Side-chain replacements in a minibinder against molybdenum cofactor biosynthesis protein B

The target was molybdenum cofactor biosynthesis protein B, with the sequence: MTQHFPSSTTESPSEQHREESPDSVPVAVLTLSDTRGPDDDRSGAMIREFLTWRGHSVVAYEILPDDPDTMRDLLTRWIANPAISAIITNGGTGISSRDSTHDVVAGLLDKTLDGFGELFRMISWQEIGAAAMLSRAIAGSVGATAIFALPGSSNAVRLAMEKLIGPELSHVVYELKKHRSYTHTD

The starting binder had the sequence: GLSQDEFEREFFRLFYKYFLFPDALDDEGKRNHAEMLALMREAANNPTPESLQALRDFVERVSQ

Predicted starting complex, target first:
Amino acid sequence: MTQHFPSSTTESPSEQHREESPDSVPVAVLTLSDTRGPDDDRSGAMIREFLTWRGHSVVAYEILPDDPDTMRDLLTRWIANPAISAIITNGGTGISSRDSTHDVVAGLLDKTLDGFGELFRMISWQEIGAAAMLSRAIAGSVGATAIFALPGSSNAVRLAMEKLIGPELSHVVYELKKHRSYTHTD
Amino acid sequence: GLSQDEFEREFFRLFYKYFLFPDALDDEGKRNHAEMLALMREAANNPTPESLQALRDFVERVSQ
Repeated sequence: MTQHFPSSTTESPSEQHREESPDSVPVAVLTLSDTRGPDDDRSGAMIREFLTWRGHSVVAYEILPDDPDTMRDLLTRWIANPAISAIITNGGTGISSRDSTHDVVAGLLDKTLDGFGELFRMISWQEIGAAAMLSRAIAGSVGATAIFALPGSSNAVRLAMEKLIGPELSHVVYELKKHRSYTHTD
Repeated sequence: GLSQDEFEREFFRLFYKYFLFPDALDDEGKRNHAEMLALMREAANNPTPESLQALRDFVERVSQ
């Protein structure tokens, strides 16, 4: 039986309240699809619901066609927006001769979180088998903004949110802001 | 050793510990980053019981 989102059966409220990571992260969510709209973007809805359930805020949500130039323009604008601390994209499986979601995001990143794609494929393989070979996840940062680019399937999105992004998002953003602040003040 | 859930939690914690700012790690951290990356690449390219166990062994050793 596949685990759903955490149930209401956890009954240690004092430990949770005192020990929780303090920060609500303001997140922008992008779905790349030529066919989906807000009413049938299951993966984008799952990301937004998970973030809200974890206490984060979804401060922007867009659906764009699978077009590298349009995607690059939006991501550049979001990276420049100090009200957005993390960006999570899903979809974009179309591959042109020059640009794909992976290549667009890689071109924007200051720092790539090497190994994220391998890690994502490893956890996906255990749940979805050979379909994991089609996964093209990438993550990294631009300044103090974290970026996670995920494949479009609902199973891939659920795995990434439950295991890779959700548990660590607040800590990652905190470390990025701390690192930037340290280097900026000198 | 670790249950599967414990292994996964520690694995992802160590992943972010070593991979966010690898250039800022001390010498031990840089060695762990390089070893973890090599083990992850081997398991991704050749997912056998042996390659997966090597990765688990690393996590258990470093988490103690």

All structures were modeled, and every effect on binding is a prediction drawn from them, not a measurement.

The first step combined Tyr16→Glu and Phe19→Val in the binder's first helix with Arg41→Lys in its second, and ranked worse than the starting design. Tyr16 had lain against target Leu113, Leu164, Glu168 and Val172 and hydrogen-bonded to the Leu164 backbone, while Phe19 met target Asp114 and Arg41 paired with target Glu118. The variant could not be placed reliably. A carboxylate probably suited neither the nonpolar residues nor the acidic Glu168, although its effect was not isolated.

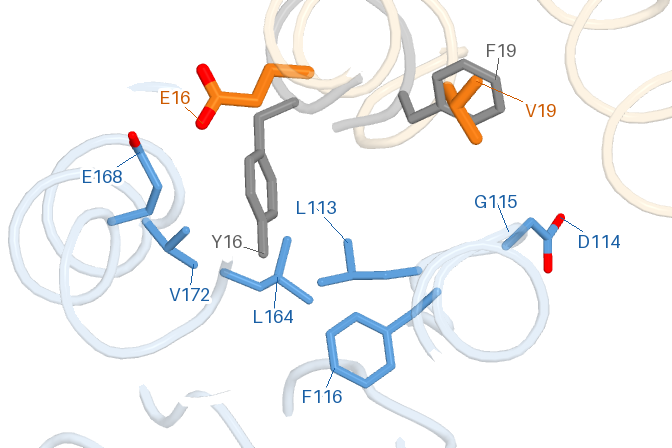
Tyr16→Glu and Phe19→Val near target Leu113, Asp114 and Glu168, with old side chains gray, new ones orange and target residues blue. Each close-up shows one of several predicted models, with close polar atoms joined by dashes; only those that persist from model to model count as bonds in the text.

With the starting design still the parent, Tyr16→Phe, Gly29→Asp and Ala44→Ile together were computed to be strongly unfavorable. No dependable binding orientation emerged. Phenylalanine lacked the hydroxyl of Tyr16, and isoleucine added bulk where Ala44, in the second helix, had met target Glu118 and Met122. Gly29, in that same helix, had no lasting target contact. Crowding at position 44 was one possible cause.

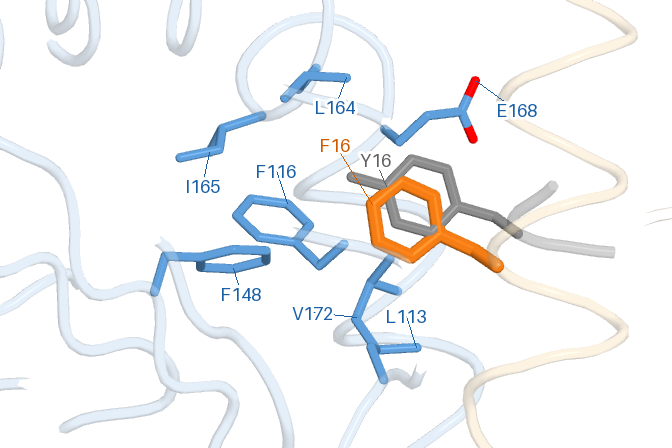
Tyr16→Phe among target Leu113, Phe148, Leu164, Glu168 and Val172.

Leu55→Phe, in the binder's third helix, ranked about level with the parent and was not kept. Both side chains rested on target Met122, which binder Met40 now also reached. The site appeared to accept either hydrophobic shape.

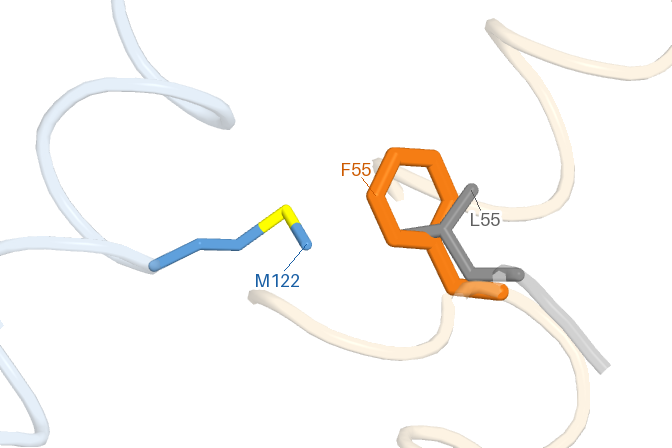
Leu55→Phe beside target Met122.

Taken alone, Arg41→Lys left predicted binding essentially unchanged, and the parent stood. Lysine stayed against target Glu118 but lost the salt bridge that arginine had made. That bridge therefore seemed dispensable, and the loss in the first step more likely involved position 16 or 19.

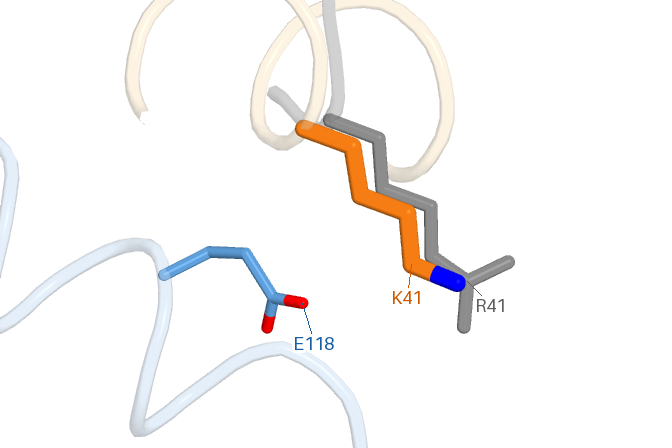
Arg41→Lys beside target Glu118.

The next step joined Phe12→Tyr, Phe19→Met and Met40→Ser, and was predicted to diminish binding. In the parent, Phe12 reached from the first helix to target Leu119, Ile123, Lys163 and Leu164, Phe19 touched target Asp114, and Met40 covered target Gly115 and Leu119 from the second helix. The variant's placement was uncertain, but bringing hydroxyl groups to largely nonpolar surfaces may have been costly.

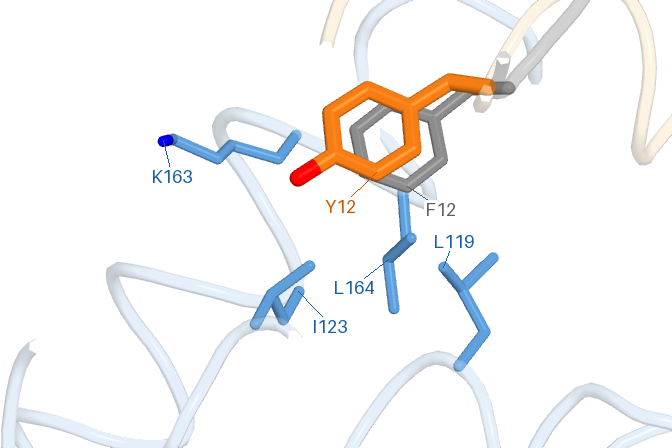
Phe12→Tyr with target Leu119, Ile123, Lys163 and Leu164.

Ala43→Glu, in the second helix, was computed to be neutral and was set aside. Glutamate touched target Met122 as alanine had, and binder Met40 gained a contact with the same residue. Presumably the glutamate's methylene groups could meet the methionine while its charge stayed in solvent.

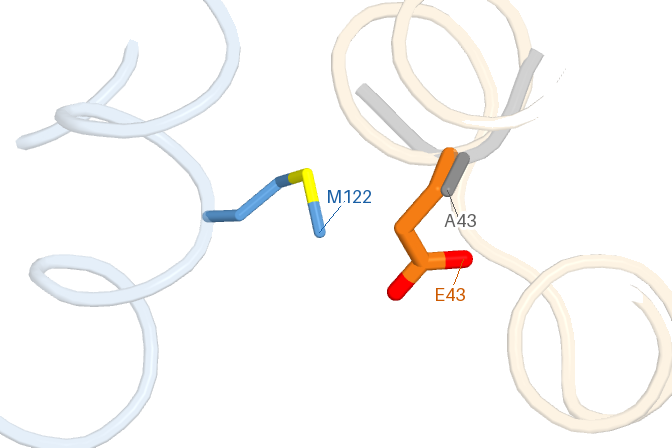
Ala43→Glu next to target Met122.

A variant carrying Glu8→Tyr, Phe15→Met and Phe21→His ranked worse. In the first helix, Glu8 had formed a salt bridge with target Lys163, and Phe15 had lain across target Leu113, Gly115, Phe116 and Leu119. Phe21, in the following loop, had met target Glu175, Leu176 and His179. A charge pair and two phenyl rings were thus removed at once, and with no trustworthy model of the complex, the loss could not be apportioned.

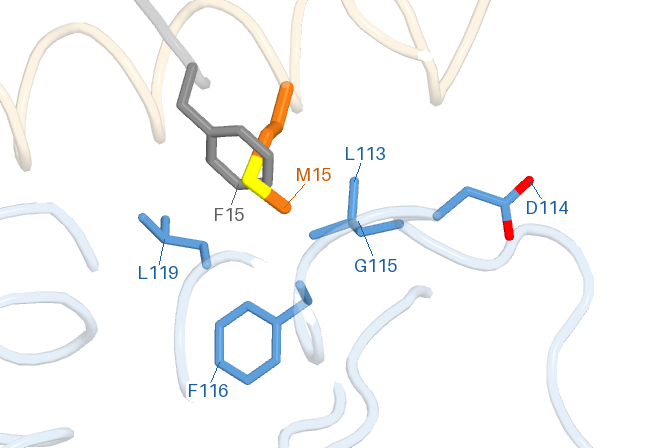
Phe15→Met with target Leu113, Gly115, Phe116 and Leu119.

Phe12→Val was predicted to boost binding greatly, and this variant became the parent. Whereas phenylalanine had touched target Leu119, Ile123, Lys163 and Leu164, valine touched only Leu164. However, binder Glu8 and Phe11 both gained contact with target Ile123, while binder Met40 lost target Gly115. The ring had probably been too large to let the first helix settle, a reading consistent with the poorer rank of the variant containing Tyr12.

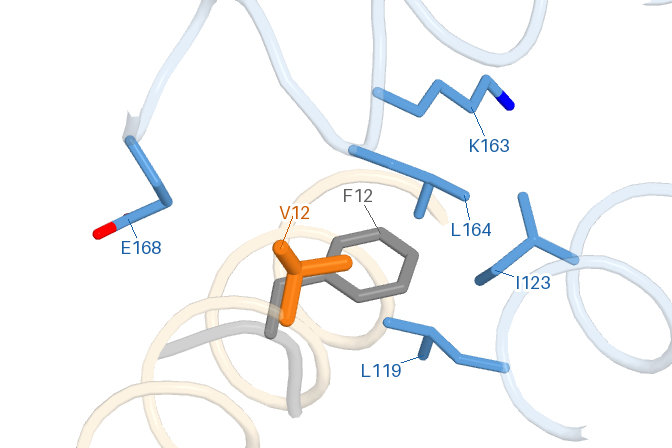
Phe12→Val with target Leu119, Ile123, Lys163 and Leu164.

On this parent, Phe15→Ser, Tyr16→His and Leu55→Tyr ranked far worse. The new contacts could not be established. Serine was too small to replace the ring of Phe15 over target Leu113, Gly115, Phe116 and Leu119, and histidine was unlikely to reproduce the fit of Tyr16 against target Leu113, Glu168 and Val172. Since position 55 had earlier tolerated a ring beside target Met122, the two first-helix replacements were the likelier causes.

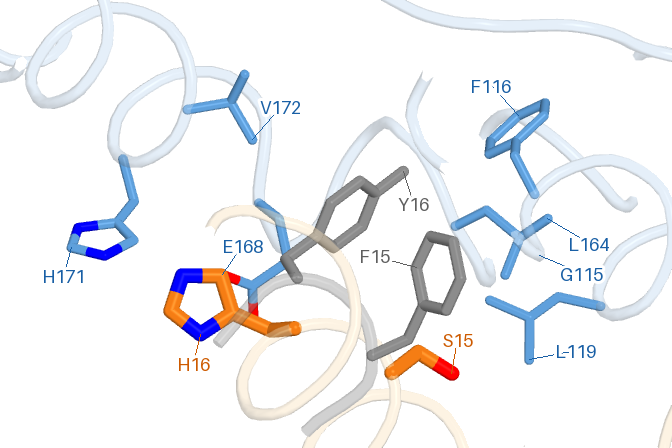
Tyr16→His and Phe15→Ser near target Phe116, Leu119, Glu168 and Val172.

Leu52→Ala, in the third helix, made no appreciable difference to the ranking and was not retained. Leucine had only grazed target Met122, and alanine made no persistent contact. Binder Ala43 also lost touch with Met122, suggesting that both contacts were peripheral.

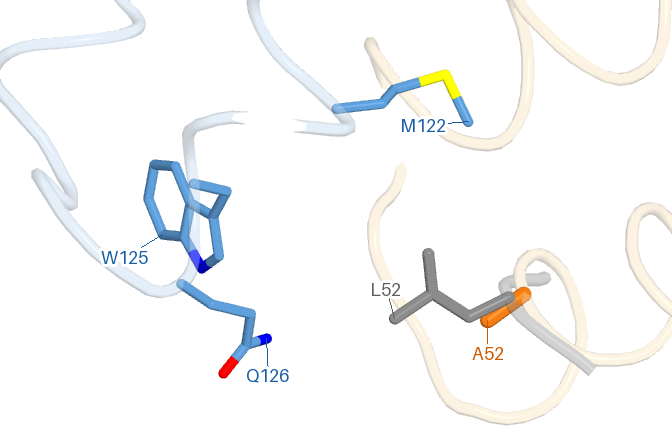
Leu52→Ala near target Met122, Trp125 and Gln126.

Together, Phe15→Lys, Ala44→Tyr and Leu52→Gly were predicted to diminish binding sharply. The variant had no well-defined position on the target, and each replacement offered a possible reason. Lysine brought a charge to the nonpolar patch beneath Phe15, tyrosine needed much more room than Ala44 had occupied against target Glu118, and glycine could have destabilized the third helix.

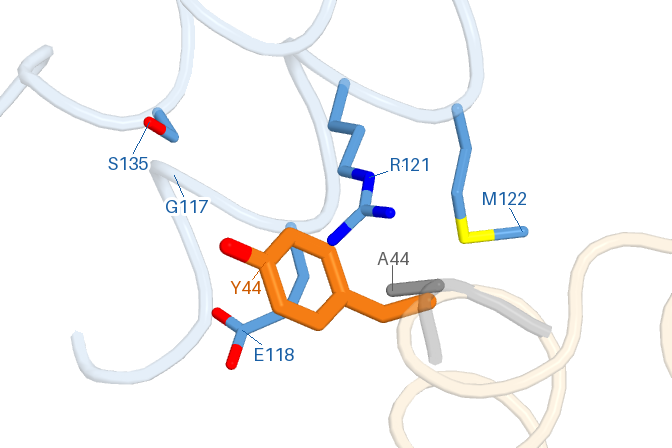
Ala44→Tyr, overlaid on the parent's pose, near target Glu118, Arg121 and Met122.

Phe11→Leu, in the first helix, was computed to be favorable and was carried forward. Phenylalanine had spanned target Leu119, Met122 and Ile123, whereas leucine kept only Leu119, and binder Met40 regained target Gly115. The smaller side chain may have eased the fit in this particular parent, but the contacts alone did not explain the gain.

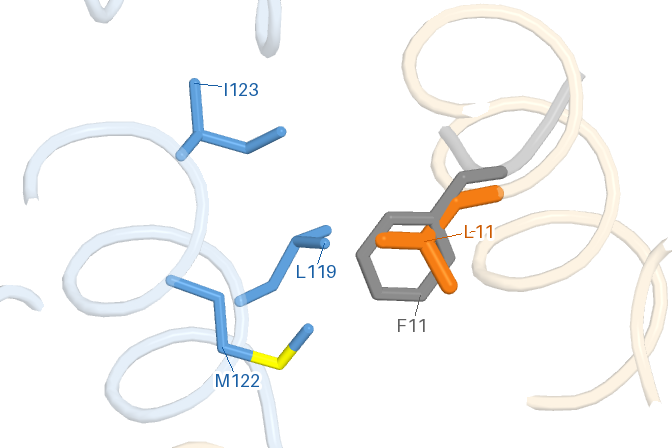
Phe11→Leu with target Leu119, Met122 and Ile123.

Near the start of the first helix, Gln4→His ranked about the same as the parent, which was kept. Glutamine had brushed target Gln126, and histidine found no regular partner, so this position seemed to contribute little.

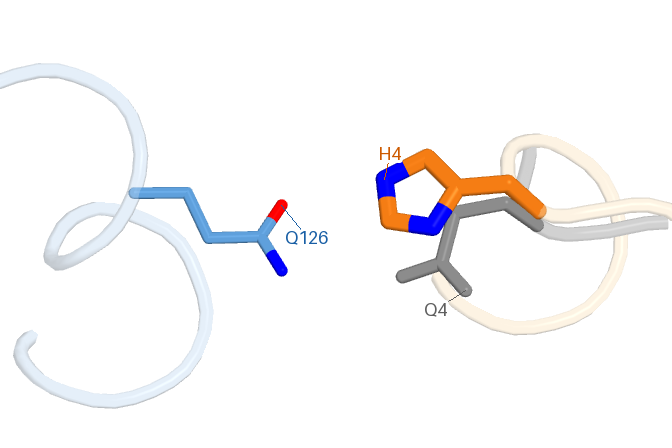
Gln4→His beside target Gln126.

The combination of Phe19→Ser, Asn32→His and Met40→Leu ranked better and became the parent. Met40 had touched target Gly115 and Met122, while Leu40 sat against target Glu118, Leu119 and Met122. Ser19 only skimmed target Leu113 and Asp114, and position 32, in the second helix, had no consistent contact before or after. Target Asp114, formerly against Phe19, now met binder Phe15 and formed a salt bridge with binder Arg41. Target Met122 gained binder Phe7 and lost binder Ala43. Both a snugger leucine and freer access to Asp114 were plausible explanations, but none of the replacements was tested alone.

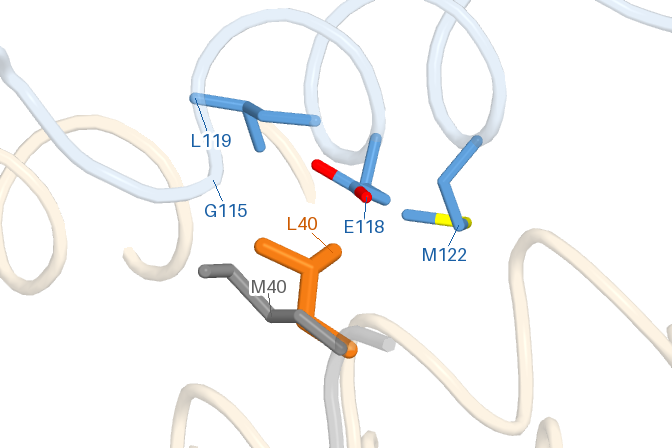
Met40→Leu with target Gly115, Glu118, Leu119 and Met122.

Tyr16→Phe, now on its own, had little effect on predicted binding and was not adopted. The ring kept target Leu113, Phe148, Glu168 and Val172 and added Phe116, but lost Leu164 and the hydrogen bond to its backbone. At target Met122, binder Ala43 and Leu52 made contact while Phe7 withdrew. The ring thus seemed to matter more than the hydroxyl, which pointed to Gly29→Asp or Ala44→Ile in the second step, although the parent there had been different.

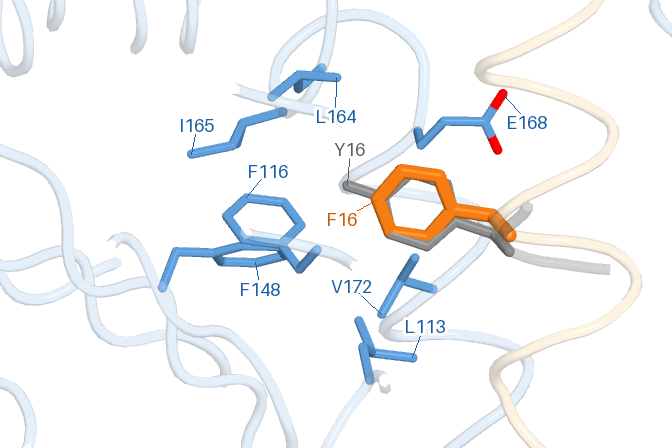
Tyr16→Phe among target Leu113, Phe116, Phe148, Leu164 and Val172.

The reversal Leu11→Phe ranked level with the parent, so leucine stayed. Phenylalanine kept target Leu119 and added Met122, while binder Leu40 gained target Gly115. The earlier advantage of leucine apparently depended on its surroundings, perhaps including the residue at position 40.

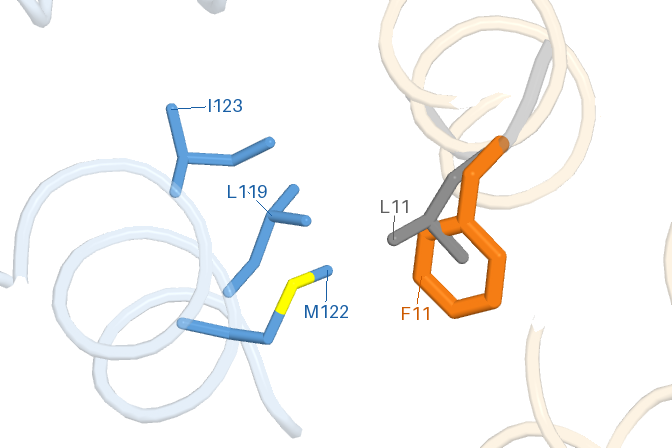
Leu11→Phe with target Leu119, Met122 and Ile123.

The best design overall carried Phe11→Leu, Phe12→Val, Phe19→Ser, Asn32→His and Met40→Leu. It ranked far better than the start, and its interface was modeled with confidence.

Its sequence was: GLSQDEFERELVRLFYKYSLFPDALDDEGKRHHAEMLALLREAANNPTPESLQALRDFVERVSQ

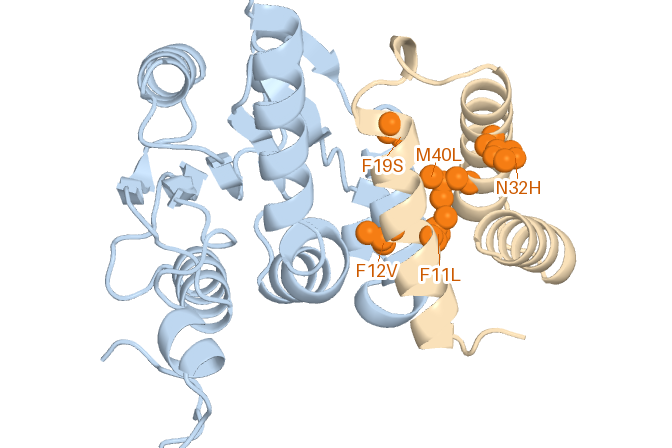
The whole final complex, with the target pale blue, the binder pale orange and side chains that differ from the start as orange spheres.

Overall, the predictions favored a binder that covered the target's nonpolar surface around Leu113, Phe116, Leu119, Met122, Leu164 and Val172 with hydrophobic side chains of fitting size. Aromatic rings at binder positions 15 and 16 lay at the center, with tyrosine or phenylalanine serving at 16. The clearest preference was for a small hydrophobic residue, valine, at 12. Leucine suited 40 in the company of Ser19 and His32, and position 11 then accepted leucine or phenylalanine. Binder Leu20 and Phe21 extended the interface toward target Glu175, while binder Glu8 paired with target Lys163 and binder Arg41 with target Asp114 and Glu118, although no salt bridge was shown to be essential. The predictions argued against a bulky ring at 12 and, less certainly because the replacements came in groups, against polar or charged residues in place of the hydrophobic ones at 15, 16 and 40, and large side chains at 44.